How does a small helical protein grip an oily patch with charges all around its edge? That is the problem posed by this site on a winged helix DNA-binding protein from Pseudonocardia, where aromatic and aliphatic side chains lie among arginines, glutamates and small polar groups. The binder is a 71-residue minibinder. All structures and binding effects here are inferred by computation, not measured.

Target sequence, possibly a single domain: MSTKADNRLAEFLRRVVAGGNDAAPVDVIFGSDTENEVQRSAARNFASSVRDMGYVEPAGGTGDDLQRVRVTAQGREWLGEYDAREPTLHPRFSS

Starting binder: DALAEAVLEDFAEHYLERLRASGSDRARRLEDRISRYFDRNEGYPSPRGLAILYALKNGDLDAAEAILSRN

Here is the predicted structure of the unmutated complex.
């Protein structure tokens, strides 16, 4: 609901798409050199929440194993609506 | 990295709220001590901060206290 939560969701989805729409959440959030178990757990919990919203899905594993994810069509639609919700950030209005 | 910080902050808050809700004076004092640590000395993920979160994730209050007392 809050703008901060929406901003972080949008940034996460953008990073997954930028990685070819097949990315490890831990790499997208913390970087490719991350082996820390807390960072892995935090990334998994975050990605699980995003999956429960319907905005990502497993790219190459089981539903319980979110090692790699991709943004769903619903997630891309949400991101487009997020961008349109802020007219000063929307390219059409800022020219 | 604002996304990385936000994800860890949400993770920490989840476990700190559970620690606070446990109802023991020890747990509430530990929660306050950890929150102050993150506010004053831990604006960024650090090995020590991550070790504290690992202890909280496992419910290991003794380990969390030991890490806070270590320097």
């Amino acid at each position: 609901m809050s703008t901060k939560a929406d901003n972080r969701l949008a940034e996460f989805l953008r990073r997954v798409v930028a990685g070819g729409n097949d990315a490890a959440p831990v790499d997208v959030i913390f970087g490719s050199d991350t082996e820390n178990e807390v960072q892995r757990s935090a990334a998994r919990n975050f990605a699980s929440s995003v999956r429960d919203m319907g905005y990502v899905e497993p790219a190459g594993g089981t539903g319980d194993d979110l090692q790699r994810v991709r943004v769903t069509a619903q997630g891309r639609e949400w991101l487009g609506e997020y961008d349109a919700r802020e007219p000063t950030l929307h390219p059409r209005f800022s020219s | 990295d604002a996304l990385a910080e936000a994800v860890l902050e949400d993770f920490a808050e989840h476990y700190l709220e559970r620690l606070r809700a446990s109802g023991s004076d020890r747990a509430r004092r530990l929660e306050d001590r950890i929150s102050r640590y993150f506010d004053r000395n831990e604006g960024y993920p650090s090995p020590r901060g991550l070790a504290i979160l690992y202890a909280l994730k496992n419910g290991d209050l003794d380990a969390a206290e030991a890490i806070l007392s270590r320097n």

The binder's first helix runs across target Arg8, Phe12, Ile29, Phe30 and Ala42, while its third helix gathers around target Val38. Each step modifies the reference, meaning the best design so far, and substitutions carry forward only when the variant scores above it.

## Step 1: Positions 53 and 54

L53D + Y54L scores far below the reference. Binder Leu53 and Tyr54 both cover target Val38, and the tyrosine also meets Glu37. The variant cannot be placed reliably, so the cause is an inference: a carboxylate beside a valine may be costly, as may losing the ring.

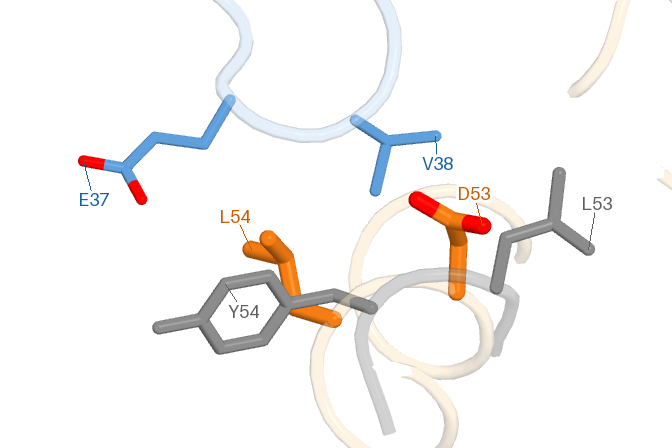
L53D + Y54L overlaid on the earlier pose near target Glu37 and Val38, with old side chains gray, new ones orange and target residues blue. Each close-up shows one of several predicted models, with close polar atoms joined by dashes; the text counts only contacts that most of the models share.

## Step 2: Along the first helix

L3E + A4V + F11M is predicted to be very harmful, and no dependable complex emerges. Binder Leu3 normally nestles against target Phe12 and Ile29, flanked by Arg8, Glu11 and Arg15. Glutamate would probably have to shed water there, though the changes at binder Ala4 and Phe11 also disturb contacting positions.

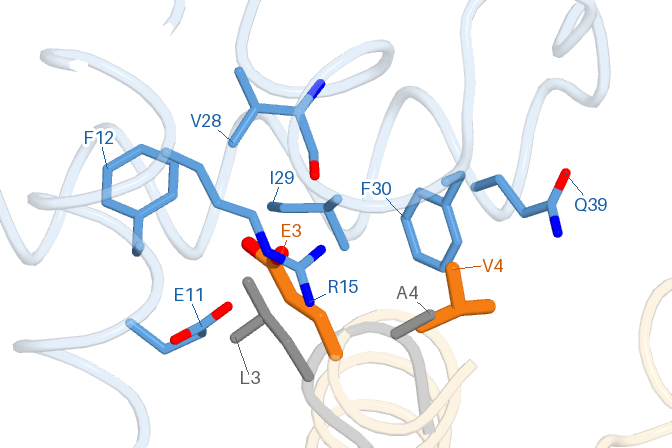
L3E and A4V overlaid on the earlier pose, with target Phe12, Arg15, Ile29 and Phe30.

## Step 3: Two aromatic rings

P45Y + L50F is predicted to be harmless, but brings no gain and is not kept. The binder's new loop tyrosine reaches target Phe30, while Phe50 retains target Asn36 and Gln39 and gives up Val38. The gain and loss may cancel.

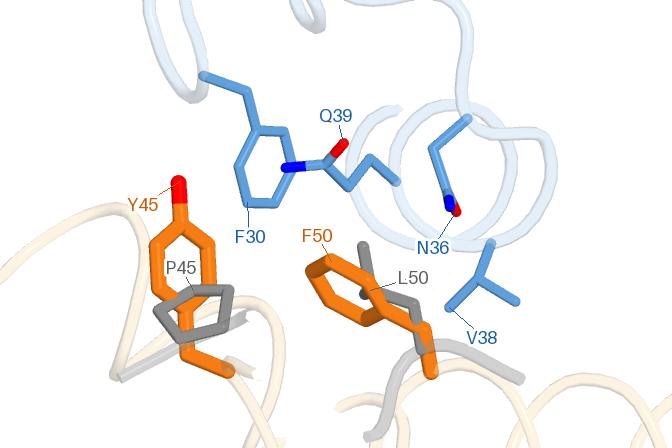
P45Y + L50F beside target Phe30, Asn36, Val38 and Gln39.

## Step 4: The amino terminus

D1I + L3R is expected to reduce affinity sharply. It removes the carboxylate that pairs binder Asp1 with target Arg15, and puts a positive charge where Leu3 sat between target Arg8 and Arg15. Repulsion is plausible, although there is no trustworthy pose to inspect.

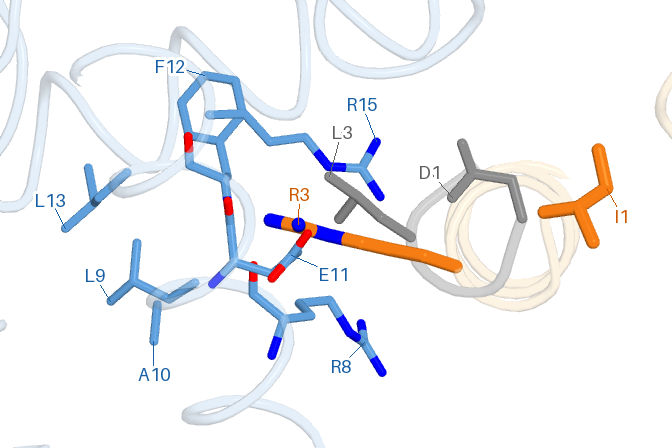
D1I + L3R overlaid on the earlier pose, with target Arg8, Glu11, Phe12 and Arg15.

## Step 5: The terminus and position 57

D1I + L3R + K57E also scores far below the reference, again without a settled binding mode. Binder Lys57 only grazes target Ser41, and reversing its charge does not rescue the other two substitutions.

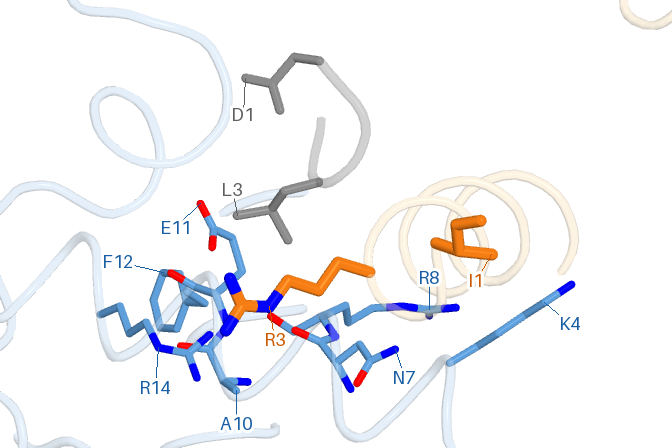
D1I and L3R superposed on the earlier pose near target Lys4, Arg8, Glu11 and Phe12.

## Step 6: Two leucines

A large loss of affinity is predicted for L3Y + L53V, whose placement is uncertain. Tyrosine may be too bulky for the space by target Phe12, while valine may fall short of target Val38.

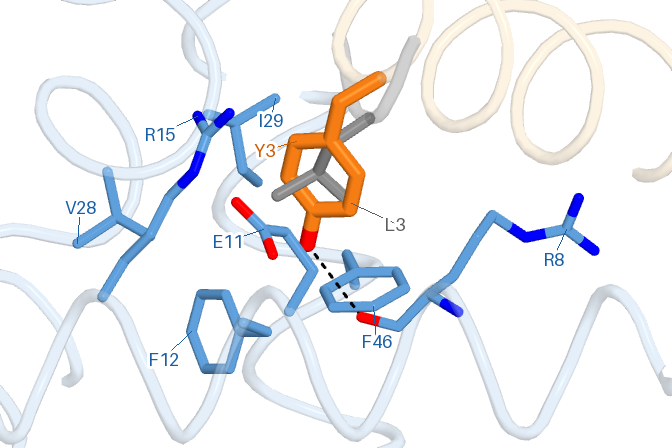
L3Y among target Arg8, Phe12, Arg15 and Ile29.

## Step 7: Positions 11 and 57

F11I + K57L scores below the reference. Binder Phe11 spans target Val38, Ser41 and Ala42; isoleucine keeps only Ala42 of these and adds Asn45. Binder Leu57 now leans on target Ser41, while Leu50 loses target Asn36. A branched side chain may cover this helix face less well than a flat ring.

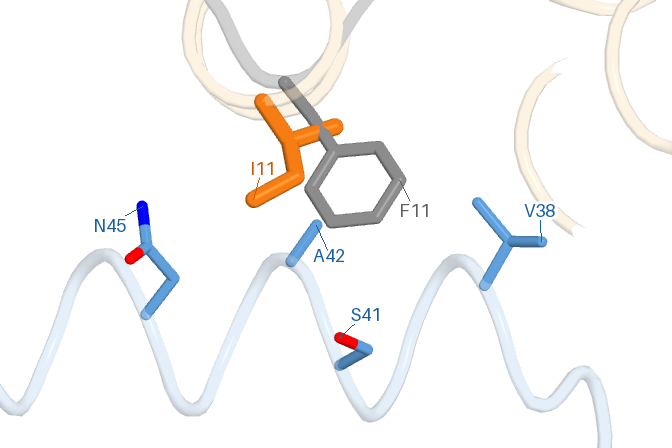
F11I against target Val38, Ser41, Ala42 and Asn45.

## Step 8: Moving an aspartate

D1S + Y54D leaves predicted affinity about unchanged, so the reference stands. Binder Asp54 still contacts target Val38 but not Glu37, and the salt bridges from binder positions 1 and 10 to target Arg15 and Arg8 both disappear. These ion pairs may contribute little net energy, as is common where water competes.

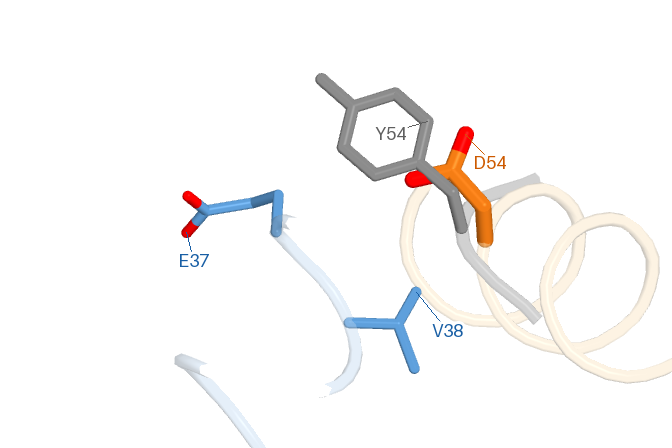
Y54D next to target Glu37 and Val38.

## Step 9: Positions 3 and 6

L3W + A6Y is predicted to be severely harmful, leaving no credible docking arrangement. Binder Leu3 and Ala6 both lie against target Arg8, and two large rings could keep the helix from seating.

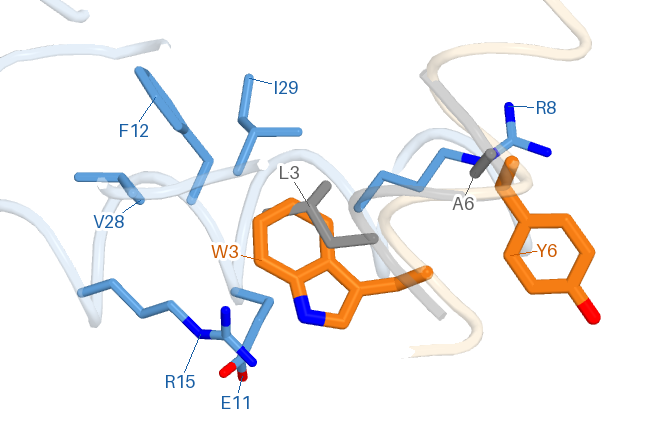
L3W + A6Y with target Arg8, Glu11, Phe12, Arg15 and Ile29.

## Step 10: Positions 11 and 63

F11Y + A63R scores level with the reference and is set aside. Binder Tyr11 preserves the phenylalanine's contacts and adds a hydrogen bond to target Ser41; Arg63 makes no lasting contact. Elsewhere, binder Tyr54 gains a hydrogen bond to target Glu37 and Leu50 loses target Asn36. Extra hydrogen bonds need not yield a net gain.

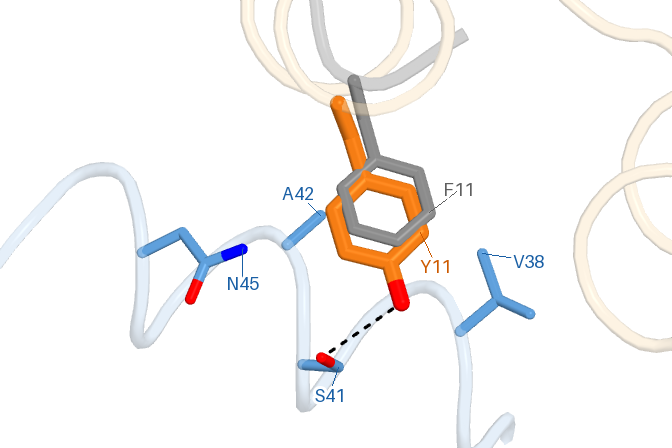
F11Y facing target Val38, Ser41, Ala42 and Asn45.

## Step 11: Two tryptophans

With A4W + D10W, expected affinity falls steeply and the pose becomes unreliable. Binder Ala4 sits against target Ile29 and Phe30, probably with too little room for an indole. The binder also gives up Asp10, the partner of target Arg8.

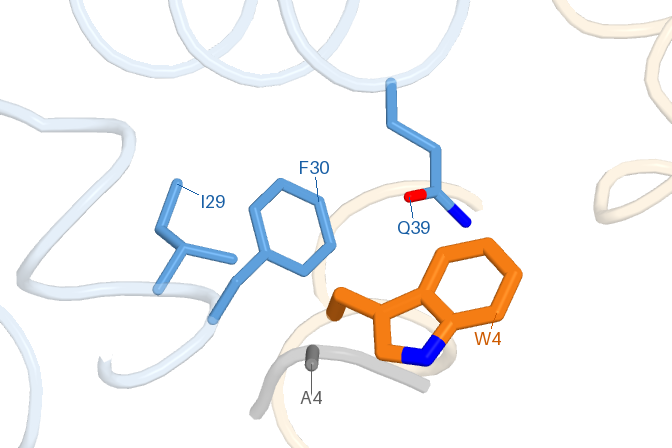
A4W near target Ile29, Phe30 and Gln39.

## Step 12: Positions 1 and 8

D1E + L8W is expected to reduce affinity. Binder Glu1 keeps the bridge to target Arg15, and Trp8 extends beyond target Phe30 to Val38, Gln39 and Ala42. Binder Asp10, Phe11 and His14 now engage target Asn45, but the binder-to-target pairs Ala4–Ile29, Asp10–Arg8 and Leu50–Asn36 are lost. This suggests that the larger ring shifts the helix.

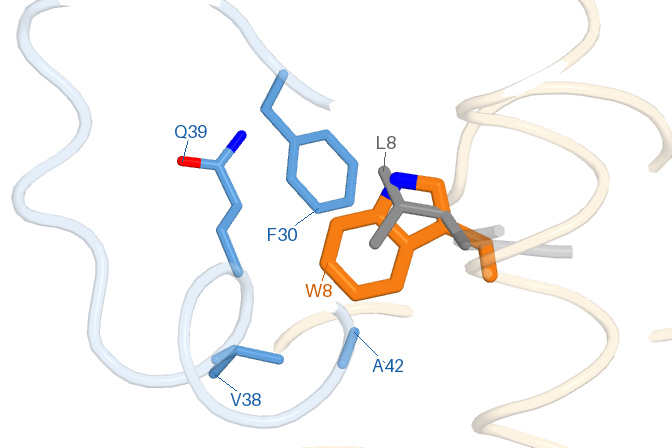
L8W with target Phe30, Val38, Gln39 and Ala42.

## Step 13: Positions 3 and 50

L3Y + L50F scores far below the reference, with no convincing complex. Since L50F is tolerated in step 3, suspicion falls on replacing the binder leucine that fits against target Phe12 and Ile29.

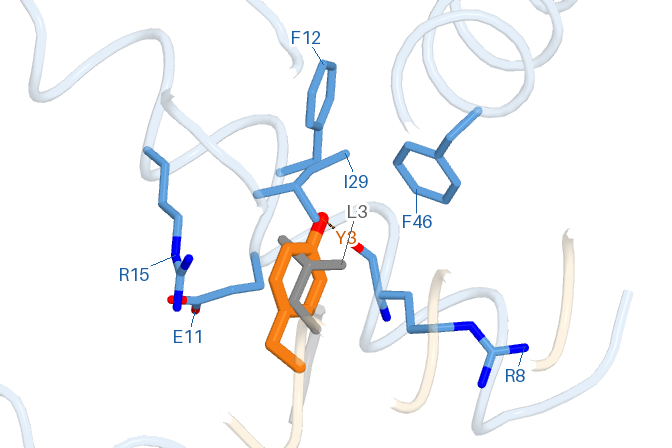
L3Y beside target Arg8, Phe12, Ile29 and Phe46.

## Step 14: Positions 11 and 28

F11Y + R28L is expected to enhance affinity and becomes the reference. Binder Tyr11 again covers target Val38, Ser41 and Ala42 while hydrogen bonding to the serine. Position 28, in the binder's second helix, has no persistent target contact before or after. The contacts do not explain the difference from step 10, so tyrosine cannot take sole credit.

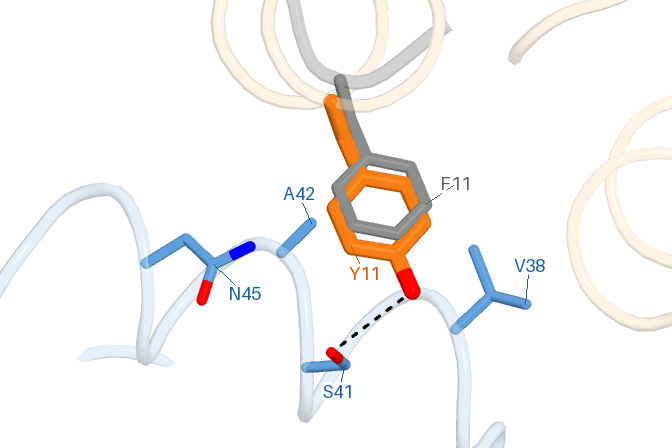
F11Y alongside target Val38, Ser41, Ala42 and Asn45.

## Step 15: Smaller side chains

A4G + I67A is predicted to be neutral and is not retained. Glycine loosens the contact with target Ile29 and Phe30, while binder Lys57 settles against target Ser41. Binder position 67 stays off the interface. The alanine methyl appears dispensable.

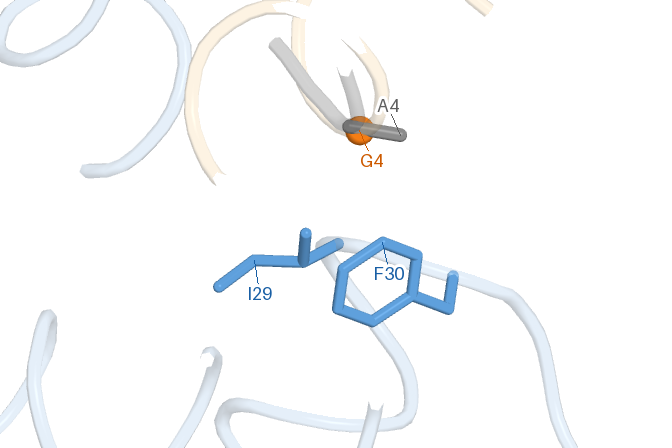
A4G opposite target Ile29 and Phe30.

## Step 16: Arginine and glycine

L3R + L50G is expected to reduce affinity greatly, and the binder finds no well-defined position. Arginine again replaces a leucine flanked by target arginines, while glycine removes the side chain that meets target Val38 and Gln39. Either could contribute.

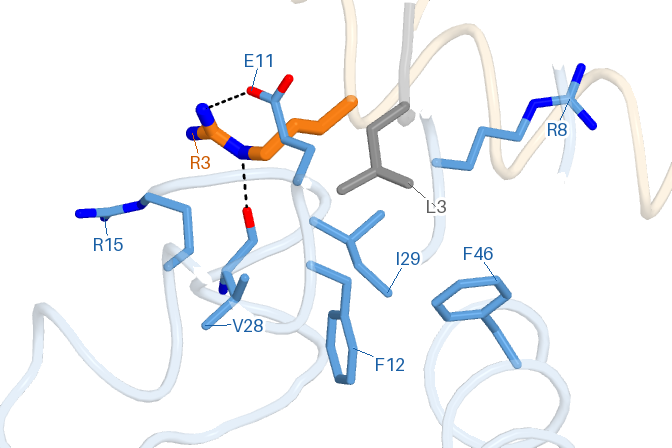
L3R amid target Arg8, Glu11, Phe12, Arg15 and Ile29.

## Step 17: Positions 30, 45 and 57

L30V + P45G + K57R scores above the reference, and all three carry forward. Binder positions 30 and 45 make no sustained target contact. Binder Lys57, by now salt-bridged to target Glu37, becomes an arginine that merely brushes Glu37 and Ser41. These contacts do not account for the gain; an effect on the binder's own conformation is possible.

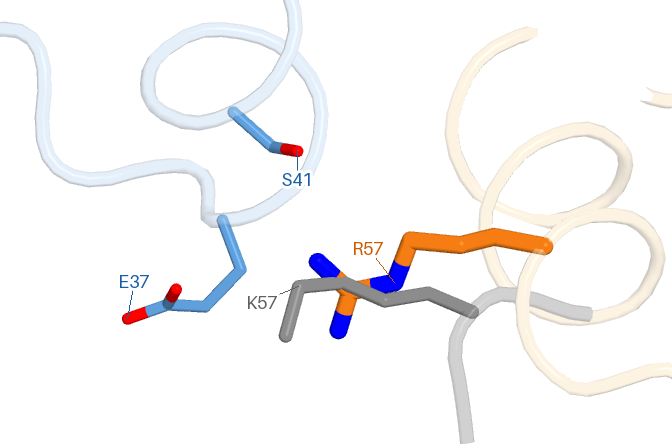
K57R near target Glu37 and Ser41.

## Step 18: Positions 10 and 49

D10L + G49S is predicted to be helpful and gives the new reference. Binder Asp10 paired with the charge of target Arg8, whereas leucine rests against both Arg8 and Phe46. An arginine has a hydrocarbon stem, and covering it together with a ring may be worth more than the ion pair. Binder Ser49 makes no stable target contact but could act indirectly.

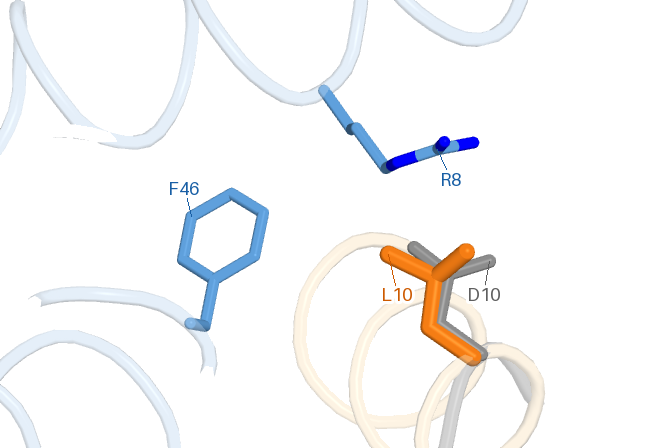
D10L with target Arg8 and Phe46.

## Step 19: Positions 1, 11 and 15

D1L + Y11F + Y15E scores below the reference and is dropped. The binder loses the Asp1 bridge to target Arg15, the Tyr11 hydrogen bond to target Ser41, and Tyr15's glancing contact with target Asn45. Binder Arg57 turns to target Ser41, hydrogen bonding there and giving up the bridge it makes to Glu37 in the current reference. These effects cannot be separated.

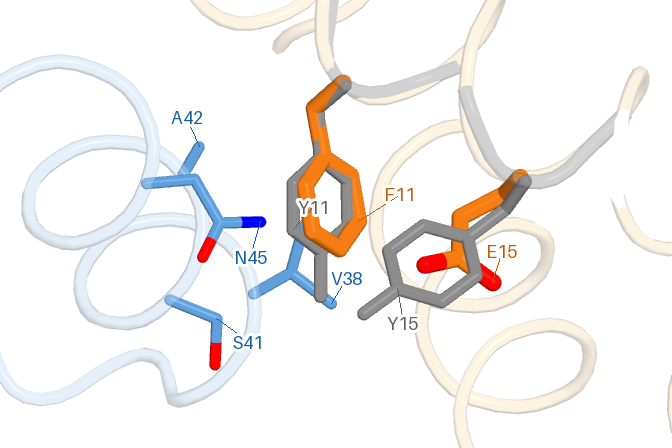
Y11F and Y15E by target Val38, Ser41, Ala42 and Asn45.

## What the predictions favor

The best design is that of step 18, which scores far above the start and has a confidently predicted interface. It carries D10L + F11Y + R28L + L30V + P45G + G49S + K57R.

Final binder: DALAEAVLELYAEHYLERLRASGSDRALRVEDRISRYFDRNEGYGSPRSLAILYALRNGDLDAAEAILSRN

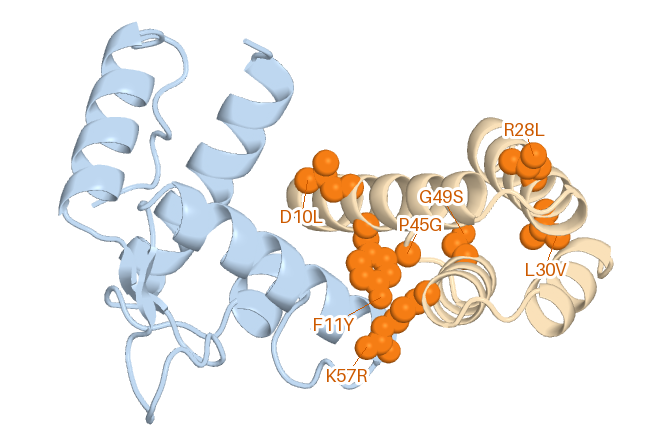
The final complex, with the target pale blue, the binder pale orange and side chains that differ from the start as orange spheres.

The predictions favor a closely fitted hydrophobic face on the binder's first helix: Leu3 against target Phe12 and Ile29, Val7 and Leu8 over target Phe30, and Leu10 against target Arg8 and Phe46. Binder position 4 suits a small residue, and position 11 an aromatic ring, with tyrosine able to bond to target Ser41. From the third helix, binder Leu50, Leu53 and Tyr54 surround target Val38, with some latitude at 50 and 54. At the rim, binder Asp1, Glu9 and Arg57 pair with target Arg15, Lys4 and Glu37, although individual salt bridges seem negotiable.

Above all, the predictions argue against charged or aromatic replacements for binder Leu3: every variant containing one scores far lower, though always with other substitutions present. They also caution against tryptophan at binder positions 4 or 8, and against aspartate at 53, each likewise tested only in combination.